# Editing a minibinder against a Sigma-70 family sigma factor

The target is an RNA polymerase sigma factor (Sigma-70 family) from Bacteroidota.

Target sequence: MAIKPLHNDDLALWQTFKKGDKKAFAKIYQLYAKPLLNYGITLKISTNLTVVEDCIQDIFLELWQSKENLSDTDSIKFYLFRSLKNKLMRTVKYDFTKHADEIEENLEALFEASFEGLIIEEENQKEQLERLEKAFGQLSQRQREVINLKYYHQFSNAQIAEMMELNYASVGNLIQKALYALRQSIHFPAHFLLFIFNFFIR

Starting binder sequence: MMTKEQKKELIEEIFEELKDYLDNPEIKELFKKKAEILIDKPSEEFRRILSGAFSFLRDFEGLEEVGEALEKILEEEFKEVEE

This is the structural model for those sequences.
Amino acid sequence: MAIKPLHNDDLALWQTFKKGDKKAFAKIYQLYAKPLLNYGITLKISTNLTVVEDCIQDIFLELWQSKENLSDTDSIKFYLFRSLKNKLMRTVKYDFTKHADEIEENLEALFEASFEGLIIEEENQKEQLERLEKAFGQLSQRQREVINLKYYHQFSNAQIAEMMELNYASVGNLIQKALYALRQSIHFPAHFLLFIFNFFIR
Amino acid sequence: MMTKEQKKELIEEIFEELKDYLDNPEIKELFKKKAEILIDKPSEEFRRILSGAFSFLRDFEGLEEVGEALEKILEEEFKEVEE
Repeated sequence: MAIKPLHNDDLALWQTFKKGDKKAFAKIYQLYAKPLLNYGITLKISTNLTVVEDCIQDIFLELWQSKENLSDTDSIKFYLFRSLKNKLMRTVKYDFTKHADEIEENLEALFEASFEGLIIEEENQKEQLERLEKAFGQLSQRQREVINLKYYHQFSNAQIAEMMELNYASVGNLIQKALYALRQSIHFPAHFLLFIFNFFIR
Repeated sequence: MMTKEQKKELIEEIFEELKDYLDNPEIKELFKKKAEILIDKPSEEFRRILSGAFSFLRDFEGLEEVGEALEKILEEEFKEVEE
């Protein structure tokens, strides 16, 4: 019954980092900077990409400065993701952008740009993929977050519940609502499969 | 853990499972281009991306069986790598 779920890699890496080992710190950055950027963008917080990148940078600076006082953790990823969400929520209060609509449009364009590297000659195929991209962009912030945490970052529903401050049953319901919303826009499995691959490769 | 050739072989097995969905040559070619990017990623990321994508499919109405089959293909390959 009790499996060995802890790959001591995280705990050992964390403890080594806390002792001031610069290689351990660099490894943590290497592992999690890109996942953090992906998560921060997915939150669709009313801010630009530069603010998300600055928050990530601040998190690692603060991590290094506080290393001797940090508690042990079995999940570095979970710790960093919570830290990013908290920092972004605080930063939104000081956002001086012109309009929330402009910021939202920029985040959606970044998501859609992930398909611009593909050469699609048939107009019908292009239209189907564009419809899927719009459907994903039209998910609510909470729906987008739960899909990202569940499938892209592979957190458990219990971890997602803690991250999003939801009870466990609400996580399952939110996932199902998000999947249902996406299902309404999908007519061809092949295009959906391509969309999923493209979304997760990113 | 996985070599580039092992990743390519796994990708071909995945394409075989999806063959009935990849009739359109343009869409199939786009899959191949994305698969090339995926093969170049570290093995841990390669597995995470595929696992996430396949679990998404398994939970999606109408694609449950193919998602499940793809998850089993992935699990068998990485179980052998573990020991």

Nothing here has been measured: every structure and every effect on binding is a computed prediction.

## F60I

The binder's F60 lies in the loop after helix 3. What happens when its aromatic ring gives way to a smaller, branched isoleucine?

Prediction: F60I leaves predicted binding about the same. The phenylalanine rests against the target's L179, L182, R183, I186 and F192, a largely hydrophobic patch. Isoleucine keeps L179, R183 and F192 but no longer reaches L182 or I186, so the ring appears dispensable. The starting design remains the best design so far.

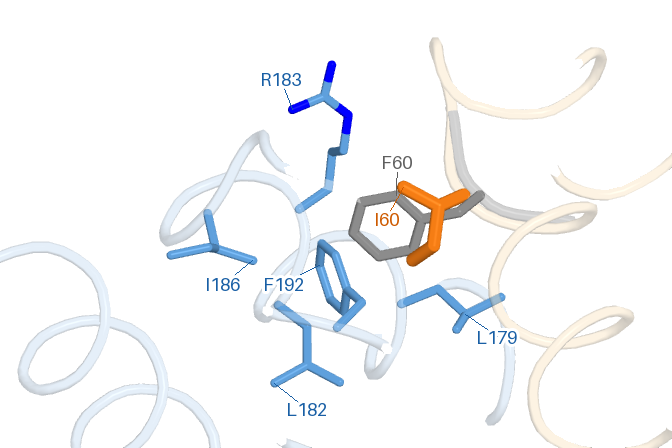
F60I beside the target's L179, L182, R183, I186 and F192, with the old side chain in gray, the new one in orange and target residues in blue. These views use one predicted model apiece and draw its polar contacts as dashes; the discussion ignores those that don't recur across predictions.

## L50V and G52W

How does binder helix 3 respond when a leucine shrinks to valine and a glycine grows to tryptophan?

Prediction: With L50V and G52W, predicted binding is far weaker. Beforehand, L50 only grazes the target's F197, and G52 lies just within reach of its Y151, Q154 and F200. Afterward, the binder cannot be placed reliably, so there are no new contacts to read. Tryptophan may lack room where glycine sat, but the effects of the edits cannot be separated. Neither is kept.

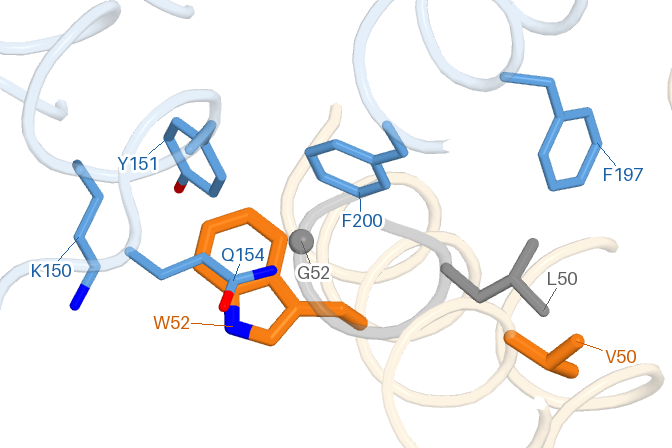
G52W and L50V with the target's K150, Y151, Q154, F197 and F200.

## I27Q

What does a polar glutamine do in place of isoleucine in binder helix 2?

Prediction: I27Q is predicted to weaken binding. Isoleucine touches the target's Q125 and L194, whereas glutamine retains only L194. Next door, the binder's E26 loses its hydrogen bond to the backbone of target E121. An amide is probably a poorer neighbor for L194 than a hydrocarbon side chain is. The edit is dropped.

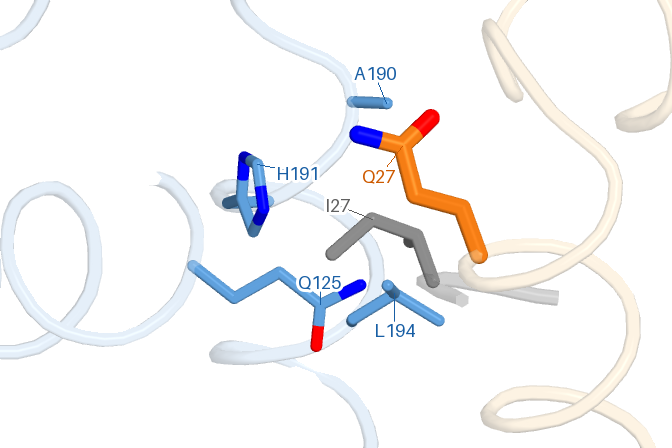
I27Q near the target's Q125, A190, H191 and L194.

## I49V and A53R

This candidate shortens an isoleucine in binder helix 3 and puts arginine one turn along. What is the net effect?

Prediction: I49V with A53R scores below the best design so far. I49 meets the target's F200 and I201, while valine makes no lasting contact. At position 53, alanine touches only target F200; arginine stretches along I196, F197 and F200 and hydrogen-bonds to the F200 backbone. Elsewhere, binder E26 loses its hydrogen bonds to the target backbone. The lost contacts or a charge amid hydrophobic residues could be responsible, and both edits are discarded.

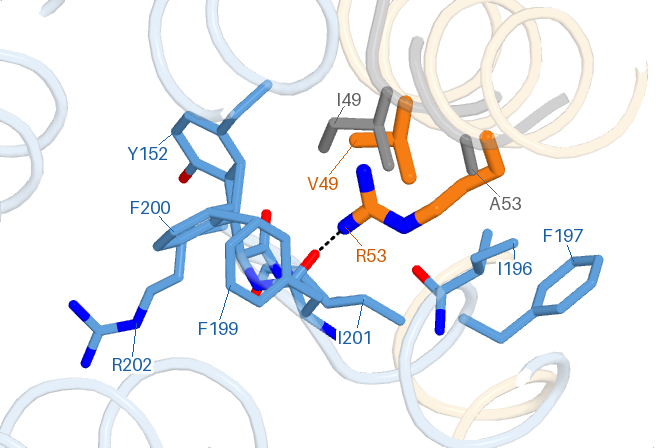
A53R and I49V with the target's I196, F197, F200 and I201.

## F60M

How does methionine compare with phenylalanine at position 60 of the binder's loop?

Prediction: F60M is predicted to strengthen binding greatly. Methionine gives up the target's L182 but holds L179, R183, F192 and also I186, which isoleucine misses. Other contacts adjust: binder F31 gains target A190, for example, while binder F56 loses target F200. The contacts alone do not explain so large a gain, though a flexible, unbranched chain may fit this patch more comfortably than a ring or a branched one. This candidate becomes the best design so far.

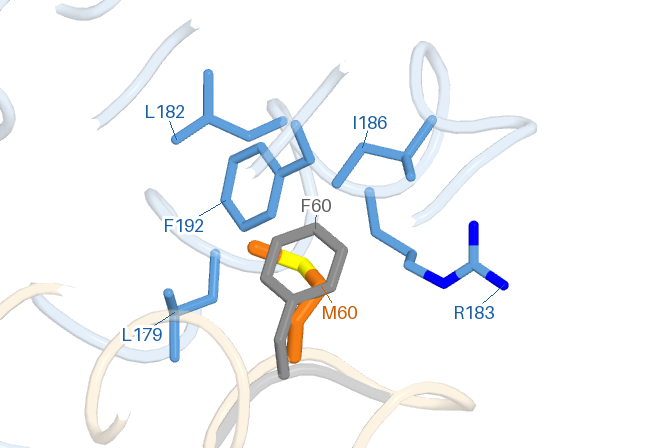
F60M among the target's L179, L182, R183, I186 and F192.

## I49V and L57F

With M60 in place, what comes of making one hydrophobic residue in binder helix 3 smaller and another larger?

Prediction: I49V and L57F together are predicted to impair binding severely. Position 49 switches from the target's I201 to F200, and position 57 from its F192 to L193 and I196. Binder N24 also loses its hydrogen bond to target E122. The changed shapes may disturb how the helix sits. I49V has now appeared in two weaker candidates, but never alone, so its share is uncertain. Neither edit goes forward.

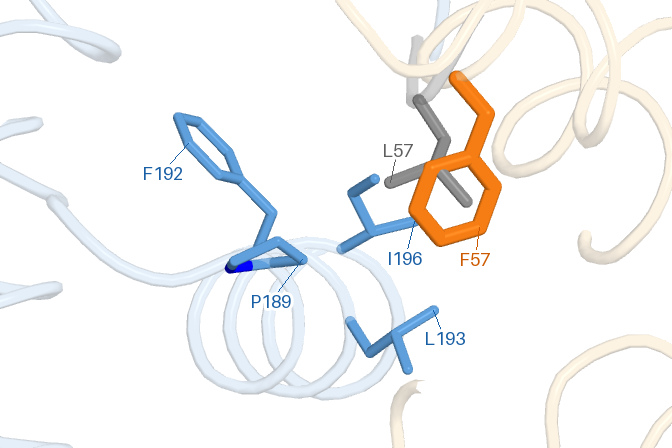
L57F with the target's P189, F192, L193 and I196.

## F31V and L63F

Suppose binder helix 2 loses a phenylalanine and the loop after helix 3 gains one. How does the design fare?

Prediction: F31V with L63F is predicted to improve binding. F31 contacts the target's A190, L193, L194 and F197, and valine keeps L194 and F197. L63 touches target P189, and phenylalanine adds F192.

Meanwhile, binder L22 settles against target A190 and L193, the residues that position 31 vacates, and binder Y21 forms a backbone-to-backbone hydrogen bond with A190. The smaller valine may let that segment approach, and the new ring may benefit from an aromatic neighbor, but neither edit can be credited alone. Both join M60 in the best design so far.

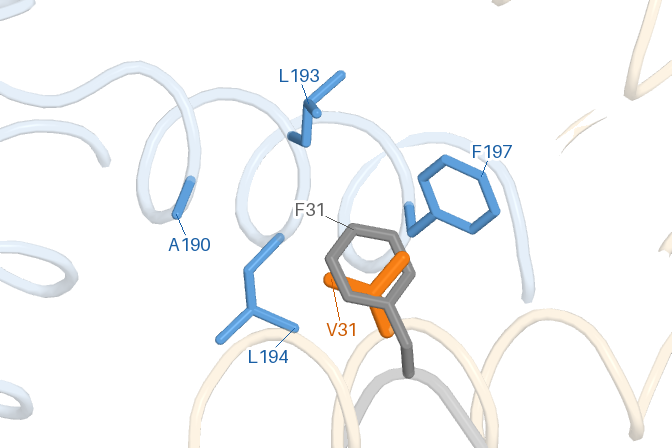
F31V beside the target's A190, L193, L194 and F197.

## S51A and A53I

What follows when binder helix 3 loses a serine hydroxyl and trades an alanine for isoleucine?

Prediction: S51A with A53I scores about level with the best design so far. Serine's hydrogen bond to the target's Q154 disappears, leaving alanine in only faint contact. Position 53 expands from target F200 alone to I196, F197, F200 and I201. A loss and a gain could be canceling, or both could be unimportant. The edits are not adopted.

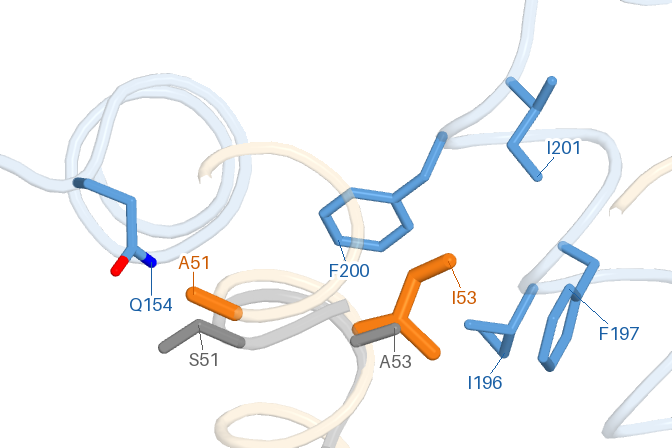
A53I and S51A with the target's Q154, I196, F197, F200 and I201.

## K34E and I49M

This candidate reverses a charge in binder helix 2 and introduces methionine in helix 3. Does predicted binding move?

Prediction: K34E with I49M leaves predicted binding essentially unchanged. Lysine lies along the target's L118, F197 and N198 and hydrogen-bonds to the I201 backbone. Glutamate instead touches N198 and I201 and forms a salt bridge with target R202. Position 49 moves from target F200 to I201. One set of interactions seems to replace another of similar worth, and the binder keeps K34 and I49.

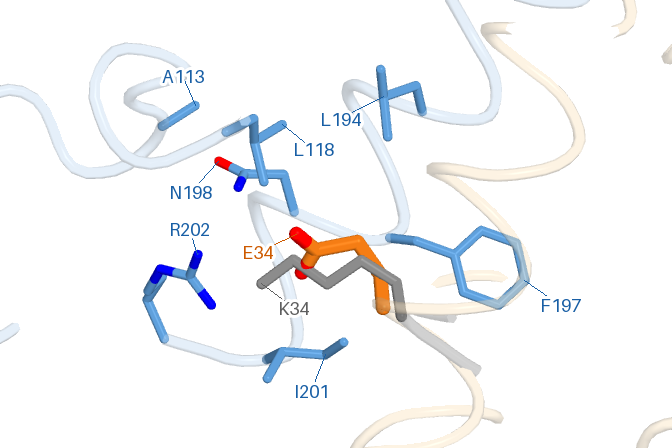
K34E near the target's L118, F197, N198, I201 and R202.

## D59I

What is the effect of replacing a charged aspartate with isoleucine at the end of binder helix 3?

Prediction: Predicted binding is much weaker with D59I. Aspartate both touches the target's Y151 and hydrogen-bonds to it. Isoleucine, whose side chain cannot make that bond, contacts target L179 instead, and binder L30 loses target L118 and I120. A polar partner for the tyrosine appears to be worth more here than an added hydrophobic contact. D59 stays.

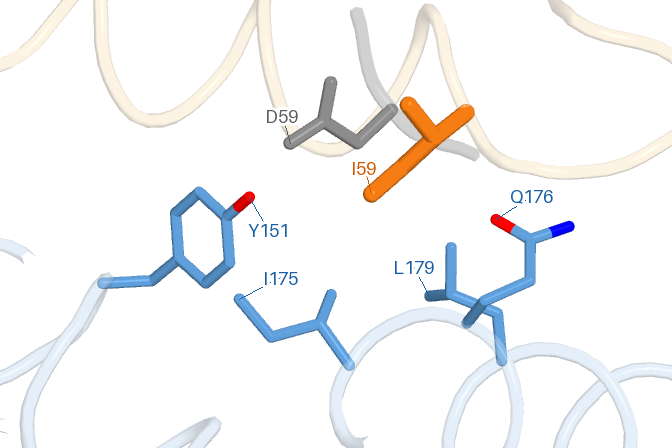
D59I with the target's Y151, I175, Q176 and L179.

## L22D

The binder's L22 sits in the loop between helices 1 and 2. What if it becomes aspartate?

Prediction: L22D is predicted to impair binding. Leucine nestles against the target's A190 and L193, but aspartate only brushes F188 and A190. The binder shifts on the target, and its Y21 loses the backbone hydrogen bond with A190. A carboxylate is costly to remove from water, which probably makes it a poor match for this nonpolar surface. The leucine is retained.

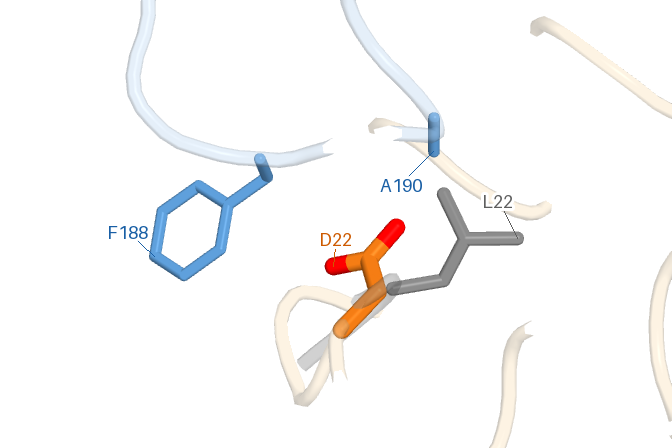
L22D near the target's F188 and A190, with the old binder overlaid on the new pose.

## I27L and E61Q

How much does it matter if an isoleucine in binder helix 2 becomes its isomer, leucine, while a loop glutamate becomes neutral glutamine?

Prediction: I27L with E61Q scores below the best design so far. Position 27 keeps the target's A190 and H191 but loses L194. Position 61 still hydrogen-bonds through its backbone to target R183, yet no longer rests against it. Altered branching may spoil the first fit, and removing a negative charge may lessen attraction to the arginine. Either could account for the result, and neither edit is kept.

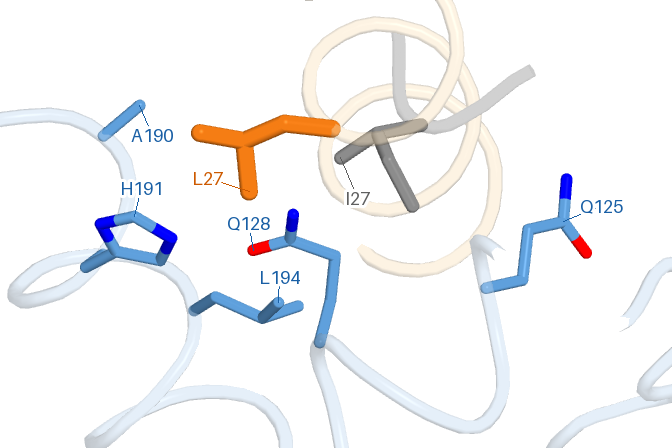
I27L with the target's Q125, Q128, A190, H191 and L194.

## K33E and F56Y

Here a lysine in binder helix 2 turns acidic, and a phenylalanine in helix 3 gains a hydroxyl. What results?

Prediction: K33E with F56Y is predicted to weaken binding sharply. K33 has only a glancing contact with the target's G117, and glutamate has no consistent partner. F56 sits among the target's I147, Y151, L179, F192, I196 and F200; tyrosine keeps most of these, exchanging F200 for L182. The hydrogen bond between binder Y21 and target A190 also goes. Burying a hydroxyl in this hydrophobic pocket is a plausible cause, although K33E cannot be excluded. Both edits are set aside.

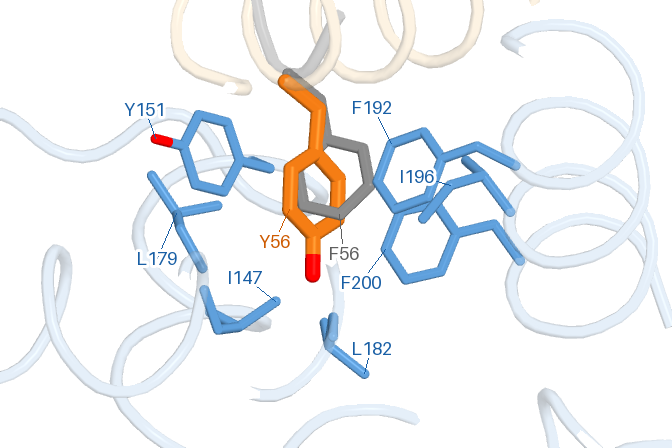
F56Y among the target's I147, Y151, L179, L182, F192, I196 and F200.

## L38K and F56M

What about methionine at binder position 56, together with lysine in place of a leucine in helix 2?

Prediction: L38K with F56M scores far below the best design so far. Lysine preserves leucine's contact with the target's I201 and adds a hydrogen bond to its backbone. Methionine holds target I147, Y151 and F192 but loses L179, I196 and F200, and the binder changes position. The swap that helps at position 60 may leave this pocket underfilled, though the lysine could contribute too. The candidate is discarded.

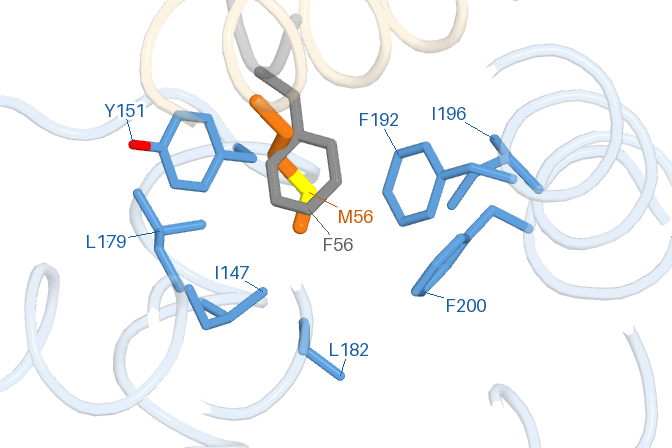
F56M with the target's I147, Y151, L179, L182, F192, I196 and F200.

## L38M

How does the design respond to methionine at position 38 of binder helix 2?

Prediction: L38M makes little difference to predicted binding. Leucine and methionine both lean on the target's I201, suggesting that either hydrophobic chain serves. A new salt bridge between binder K34 and target E112 brings no evident advantage. L38 stays.

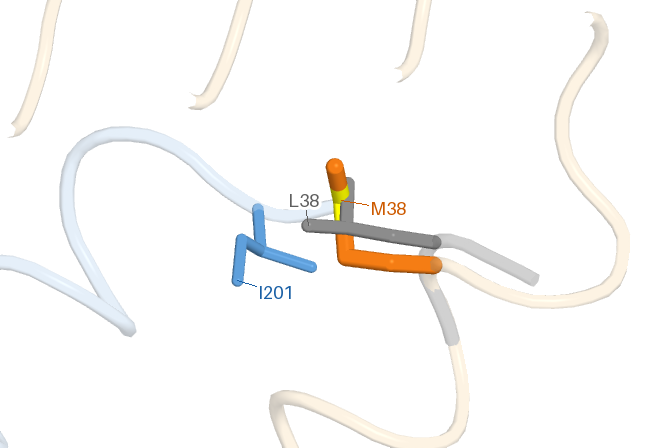
L38M beside the target's I201.

## A53I

What does isoleucine at position 53 of binder helix 3 do on its own?

Prediction: A53I scores about the same as the best design so far. Once again, isoleucine adds the target's I196, F197 and I201 to alanine's contact with F200, while binder L57 loses I196. Touching more of the target need not improve predicted binding. Since the outcome is similar with or without S51A, the bond from binder S51 to target Q154 also seems to matter little. The edit is not carried forward.

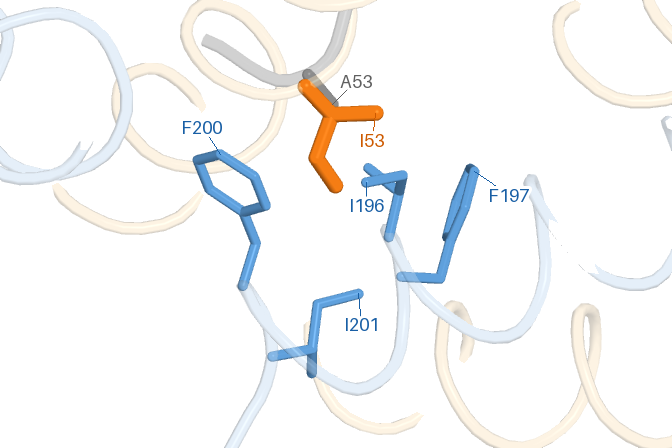
A53I against the target's I196, F197, F200 and I201.

## E26A

What happens when a glutamate early in binder helix 2 is cut back to alanine?

Prediction: Predicted binding holds roughly steady with E26A. Glutamate touches the target's I120 and hydrogen-bonds to the backbone of E121, but it also sits near that residue's negative charge. Alanine has no persistent contact with the target. Relief from repulsion may offset the lost interactions. The binder keeps E26.

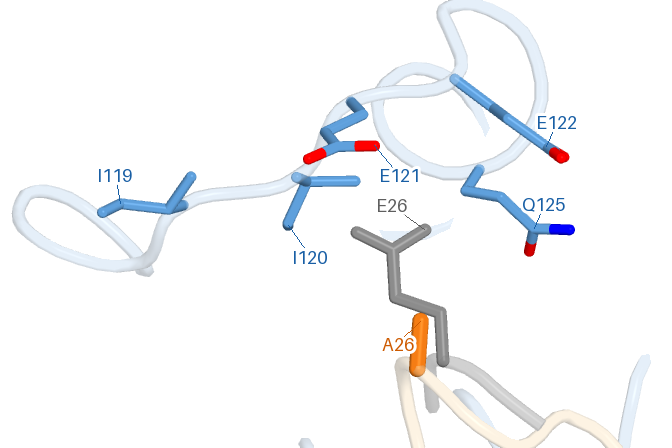
E26A near the target's I119, I120, E121, E122 and Q125.

## I37M and F63Q

This candidate places methionine in binder helix 2 and glutamine in the loop after helix 3. Where does it land?

Prediction: With I37M and F63Q, predicted binding is far weaker. Methionine only skims the target's I201, which isoleucine contacts fully. Glutamine still meets target P189 and F192, but offers them a polar amide in place of a ring. Farther away, binder L30 leaves target L118 and I120 for Q125. Poorer hydrophobic packing at position 63 is a reasonable explanation, though I37M may share the cost. Neither edit is kept.

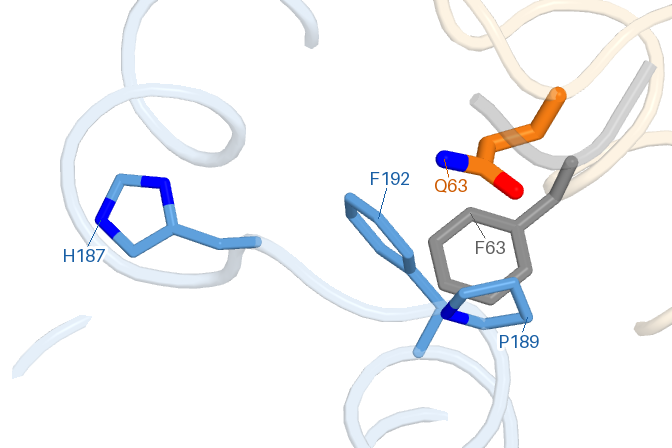
F63Q with the target's H187, P189 and F192.

## The final design and what this target wants

The best design overall carries F31V, F60M and L63F. Its predicted binding is far stronger than that of the starting design, and its interface is modelled with confidence.

Final binder sequence: MMTKEQKKELIEEIFEELKDYLDNPEIKELVKKKAEILIDKPSEEFRRILSGAFSFLRDMEGFEEVGEALEKILEEEFKEVEE

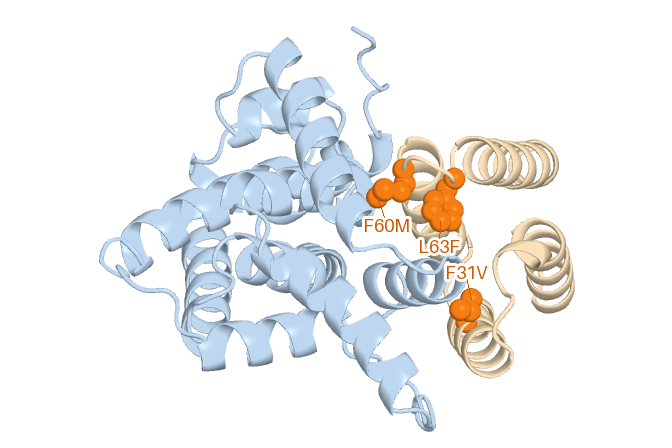
The whole final complex, with the target in pale blue, the binder in pale orange and the side chains that differ from the start as orange spheres.

The predictions favor well-fitted nonpolar side chains along the target's helix from P189 to F200 and the adjoining surface around Y151 and L179. The clearest gain comes from methionine at binder position 60. Phenylalanine is favored at 56, as is valine at 31 combined with phenylalanine at 63, although that evidence comes from paired edits. Leucine at 22 and isoleucine at 27 cover the target's A190 region. Among polar contacts, the best supported is binder D59 with target Y151.

The predictions argue against making binder positions 22 or 27 polar, or replacing D59 with a hydrophobic residue. Less certainly, they disfavor tryptophan at 52, arginine at 53, valine at 49, tyrosine or methionine at 56, phenylalanine at 57 and glutamine at 63. Alanine at 26, methionine at 38 and isoleucine at 53 are tolerated without gain. Overall, they favor matching each side chain's shape and polarity to its site over simply adding contacts.